Side-chain replacements in a nanobody against a bacterial diguanylate cyclase

The target was a bacterial diguanylate cyclase, an enzyme that makes the signalling molecule cyclic di-GMP.

Target sequence: MLKQESITDGLTGLRNRRYFDQRISEEVALSRRYKLPLTLMLVDVDHFKKINDTYGHTVGDEVLKKLSQIILSVVRDSDIVARYGGEEIVIITPNTTKEDAGILAERLREKVEQTKVATIATTQEVVQVTISIGVCALSAVITDQEALLEESDQALYLAKKYGRNRVVISNW

Starting nanobody: EVQLVESGGGLVQAGGSLRLFCAASGFTFSRYFMAWLRQAPGKRREWVALIMSDGDSDYADSVKDRFTISRDNAKNTVSLQMNSLKPEDTAIYFCARRRFFEFDLWGQGTQVTVSS

The site lay along a target helix, from acidic E146, E150 and D153 through Q154 and Y157 to K161. Beside it, target F20, L42, Y84, V90, L149 and L156 formed a largely hydrophobic patch. Numbering is sequential along each chain, not by an antibody scheme.

Every structure and binding outcome here was computed, not measured. Each trial altered the nanobody's running best, initially the starting design.

1. The predicted outcome for R99I with F100S, against the running best, was a large loss. In CDR3, R99 had formed a salt bridge with target E146, and F100 had rested on the hydrophobic patch. The variant had no reliable pose. Losing the aromatic ring was a plausible cause, but the replacements were not tested separately.

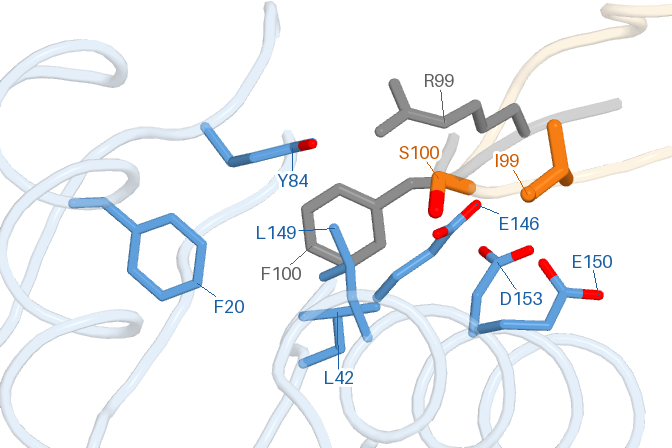
R99I and F100S near target F20, L42, Y84 and E146, with old side chains gray, new ones orange and target residues blue. These views use one predicted model apiece and draw its polar contacts as dashes; some don't hold up in repeat predictions, and the text doesn't count them.

2. Once D58G was in the sequence, predicted affinity was far lower. D58 in CDR2 had hydrogen-bonded to target Y157. Glycine has no side chain to do this and also loosens the backbone; either effect might explain why no dependable complex emerged.

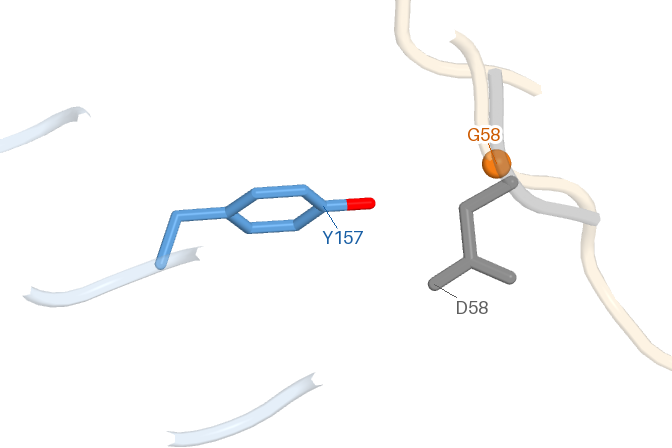
D58G beside target Y157.

3. With Y32E, the running best was predicted to remain much the better binder. Y32 in CDR1 had hydrogen-bonded to target E146 and lain against E146 and E150. The variant's placement was uncertain, but trading a ring for a negative charge beside these glutamates probably cost packing and added repulsion.

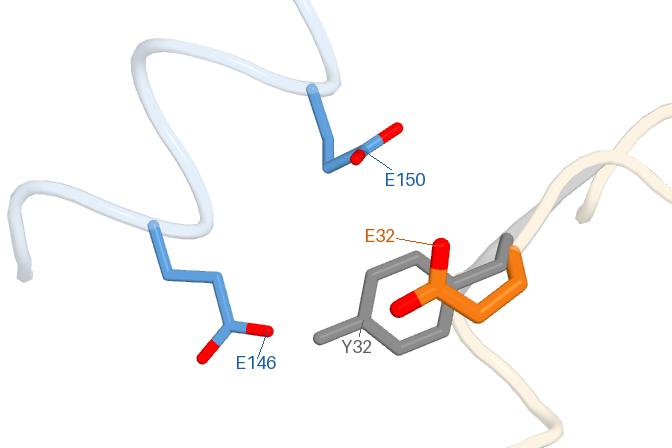
Y32E beside target E146 and E150.

4. For L50A, the computed outcome was a gain, and it became the running best. L50 in CDR2 had pressed against target Y157, which alanine only grazed. Meanwhile, binder S53 gained a backbone hydrogen bond to target Q154, and binder R99 settled against target E146. The smaller side chain may have let the loops seat better.

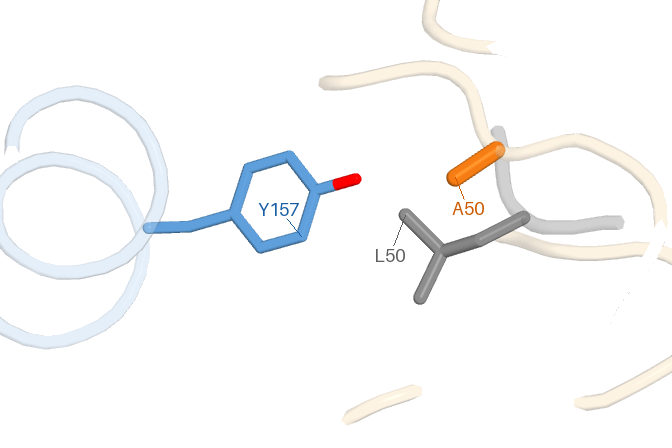
L50A beside target Y157.

5. After F33Q and F101W, modelled affinity fell steeply. F33 in CDR1 had covered target Q154 and Y157. F101 in CDR3 had nestled among target L42, Y84, E88, V90 and L156, its backbone hydrogen-bonded to D153. No trustworthy pose resulted; tryptophan may have been too bulky, or glutamine too polar.

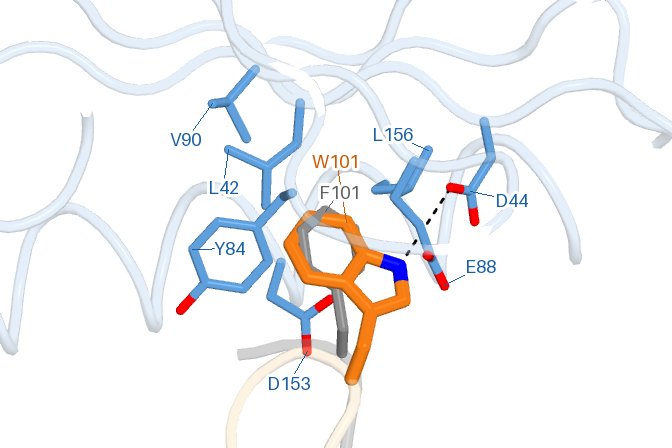
F101W among target L42, Y84, V90 and L156.

6. Against S53G with F101I, the running best kept a wide predicted lead. S53 in CDR2 lost the hydroxyl that had bonded to target Q154, while branched isoleucine replaced the flat F101 ring on the hydrophobic patch. Without a credible pose, their effects could not be separated.

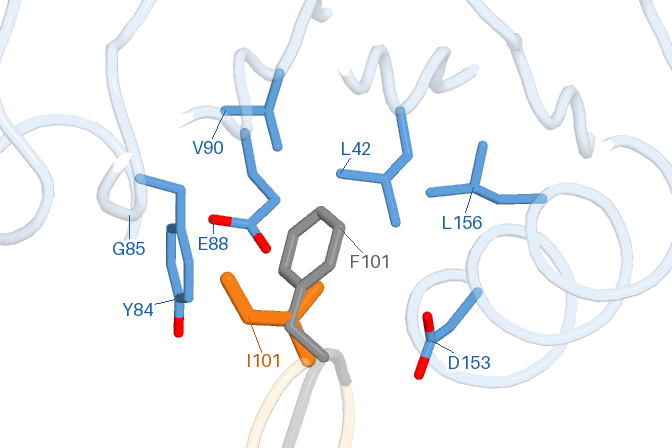
F101I among target L42, Y84, V90 and L156.

7. Y32K, F33L and D58S together gave a large predicted loss. K32 formed a salt bridge with target E150 but gave up the hydrogen bond to E146. L33 still covered target Q154 and Y157, whereas S58 no longer bonded to Y157. Although binder W47 picked up that bond, the salt bridges from binder R31 to target D144 and binder D56 to target K161 disappeared. The new contacts apparently did not compensate.

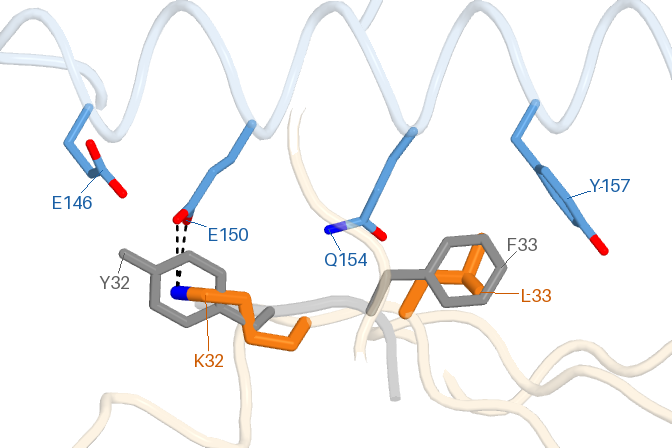
Y32K and F33L near target E146, E150, Q154 and Y157.

8. With F33N and D56Y in place, affinity was expected to be much lower. Asparagine offered less surface for target Y157 than phenylalanine, and tyrosine removed the CDR2 charge that had paired with target K161. Either could have mattered, as the variant could not be placed reliably.

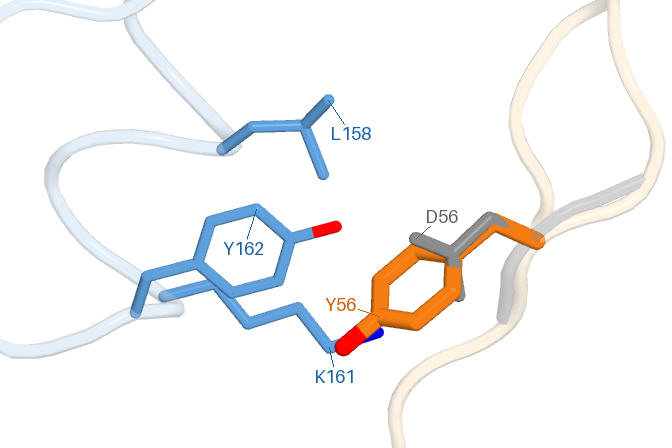
D56Y near target L158, K161 and Y162, with the variant laid onto the earlier design's pose.

9. Faced with R31S, F33M and S53K, the running best stayed far ahead in predicted binding. R31 in CDR1 had paired with target D144 and lain along E146, A147 and E150; serine merely brushed Q154. M33 kept contact with target Y157 but not Q154. K53 traded hydrogen bonds to target Q154 for a salt bridge with E151, which seemingly could not offset the lost contacts.

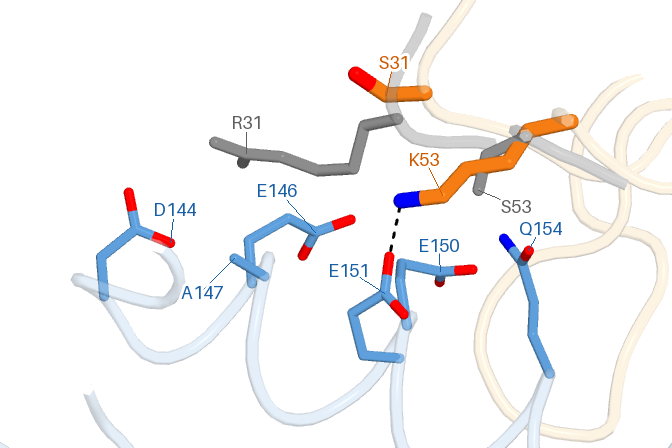
R31S and S53K near target D144, E146, E151 and Q154.

10. The modelled result for S57T, D58E and F101M was a heavy loss. S57 in CDR2 had bonded to target K161 through its backbone. Glutamate lengthened the acid that had met target Y157, and flexible methionine replaced the ring on the hydrophobic patch. No convincing pose emerged to show which seemingly mild change mattered.

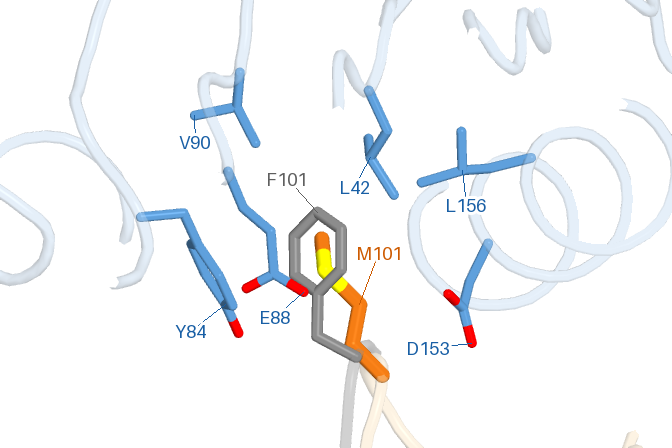
F101M among target L42, Y84, V90 and L156.

11. Once Y32K, R98H and F101R were introduced, predicted affinity dropped sharply. R98 in CDR3 had formed a salt bridge with target D153, which shorter, mostly neutral histidine would struggle to keep. The rings at binder 32 and 101 gave way to charges, probably unwelcome on the hydrophobic patch, although the geometry remained unresolved.

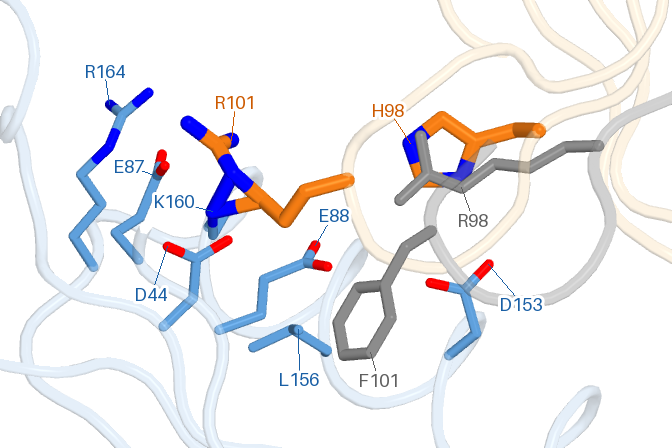
F101R and R98H near target E88, D153 and L156.

12. Compared with Y32E, S53R and F101P, the running best was modelled as much the stronger binder. E32 put a negative charge near target E150, consistent with the repulsion suspected in trial 3. P101 touched target Y84 and E88 but lost L42, V90, L156 and the backbone bond to D153, which proline cannot donate. New salt bridges, including binder R53 to target E151, did not rescue the variant.

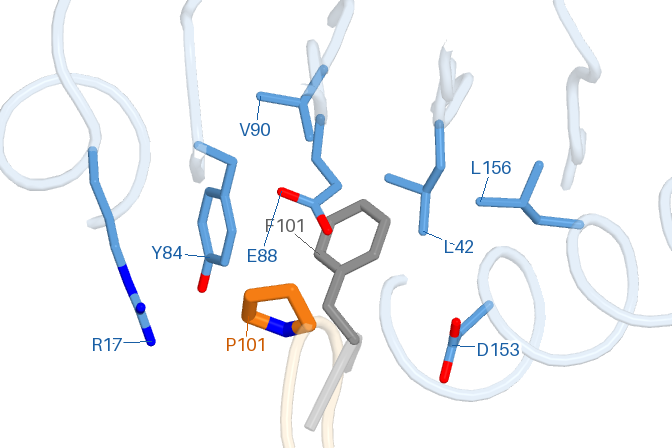
F101P near target L42, Y84, E88, V90 and D153.

13. For Y32L, M52V and R98Y, the prediction was a large loss. Leucine lacked the hydroxyl for target E146, and tyrosine lacked the charge for target D153. Valine shortened CDR2's M52, which had stretched across target Q154, Y157 and L158. The pose was too uncertain to single out a cause.

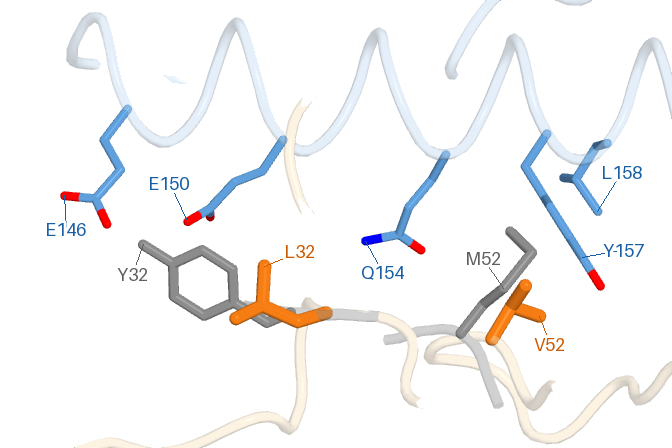
M52V and Y32L near target E146, E150, Y157 and L158.

14. With R31Y and F33M in the sequence, predicted affinity was far higher, and this became the running best. Y31 replaced the salt bridge to target D144 with a hydrogen bond, laid its ring against D144, E146 and A147, and kept the backbone bond to Q154. M33 covered target Q154 and Y157, as phenylalanine had. Binder R99 lost its contacts with target E146. The contrast with trial 9, which also contained M33, suggested that a large side chain at 31 helped, but Y31 was never tested alone.

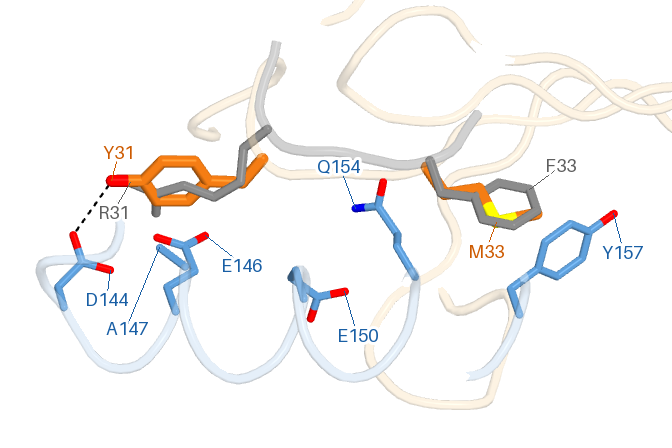
R31Y and F33M near target D144, E146, A147, Q154 and Y157.

15. Set against D56S, R98T and F100V, the running best was expected to bind far better. S56 lost the salt bridge to target K161, though binder D58 took it over, and T98 scarcely reached target D153. V100 retained target Y84 and L149 but lost F20, L42 and V90, so valine seemed too small for the patch.

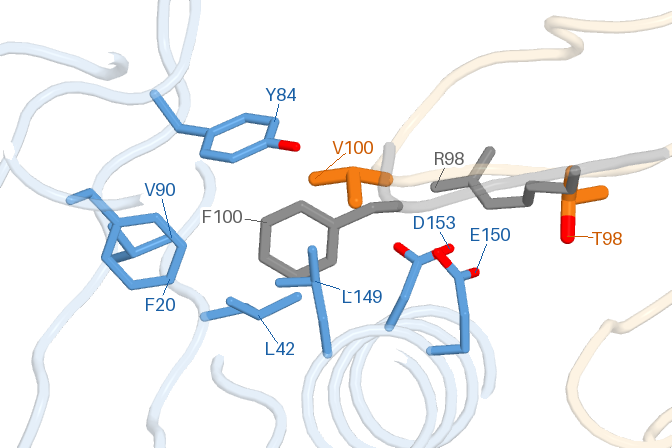
F100V and R98T near target F20, L42, Y84, L149 and D153.

16. Y31F with D58G produced a large computed loss. Phenylalanine lacked the hydroxyl that had bonded to target D144, and glycine again removed the partner of target Y157. No reliable pose emerged. Since D58G alone had been damaging, this said little about the hydroxyl's value.

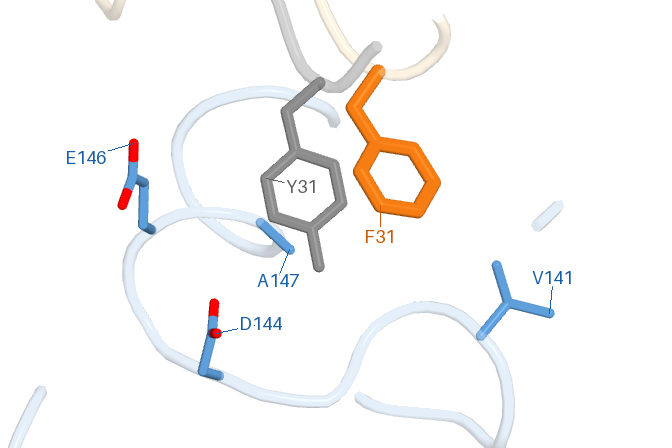
Y31F near target D144, E146 and A147.

17. After S53G, D54A and R99K, predicted affinity was higher, and all were carried into the running best. G53 kept the backbone bond to target Q154. D54 in CDR2 had made no lasting contact, whereas alanine rested against target W172. K99, like the arginine, only skimmed target E150. The new nonpolar contact may have helped, though no replacement was isolated. Glycine's acceptance here pointed toward F101I as the problem in trial 6.

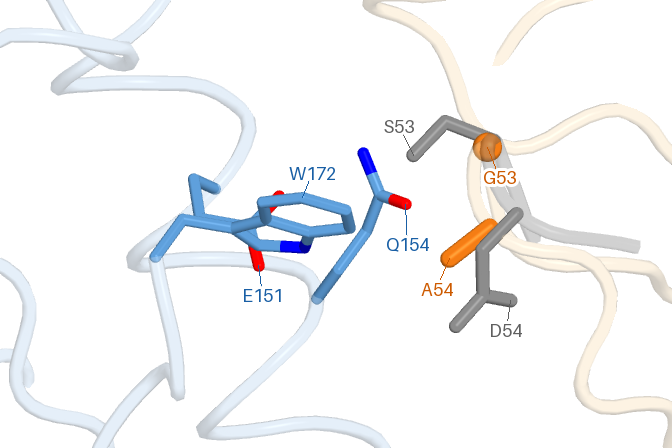
S53G and D54A near target E151, Q154 and W172.

18. With S57D, the running best was roughly matched in predicted binding and was retained. Aspartate kept serine's backbone hydrogen bond to target K161 without forming a salt bridge, suggesting that the side chain mattered little.

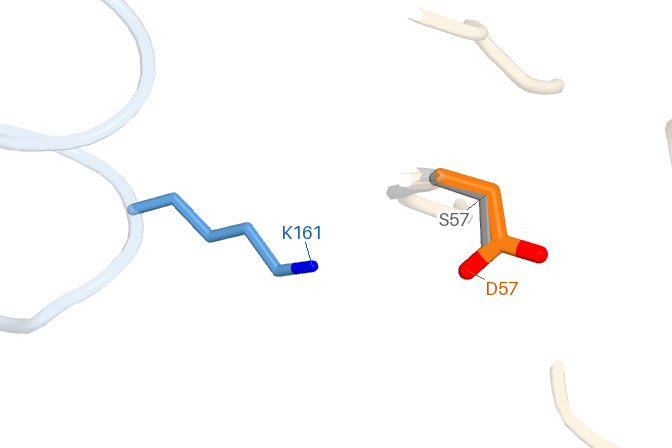
S57D beside target K161.

The best design overall came from trial 17. It carried R31Y, F33M, L50A, S53G, D54A and R99K, had a confidently modelled interface, and was predicted to bind far better than the start.

Final nanobody: EVQLVESGGGLVQAGGSLRLFCAASGFTFSYYMMAWLRQAPGKRREWVAAIMGAGDSDYADSVKDRFTISRDNAKNTVSLQMNSLKPEDTAIYFCARRKFFEFDLWGQGTQVTVSS

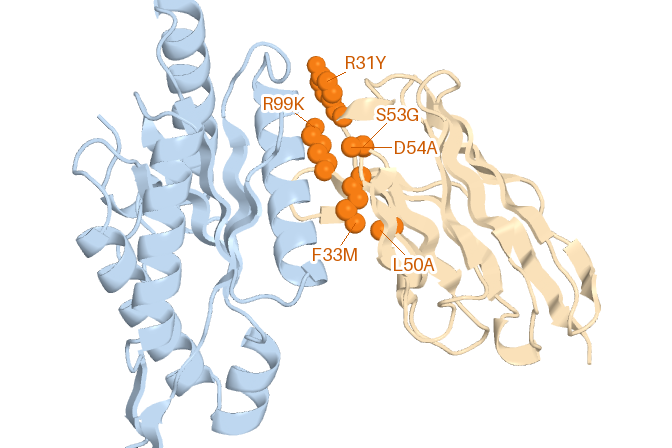
The final complex, with the target pale blue, the binder pale orange and side chains differing from the start as orange spheres.

For this target, the predictions favored phenylalanines at binder 100 and 101 on the hydrophobic patch, with R98 paired to target D153. Along the helix, they favored binder tyrosines at 31 and 32, offering rings and hydrogen bonds to target D144 and E146, and methionines at 33 and 52 over target Q154 and Y157. Binder D58 bonded to target Y157, while binder D56 ended up bonded to target Y162. Small side chains suited binder 50, 53 and 54, and the backbone carried the contact at 57.

The clearest things to avoid were an acid at binder 32 and glycine at 58. Every variant replacing F100, F101 or R98 also fared much worse in the predictions, though always alongside other changes, and new salt bridges did not make up for lost packing.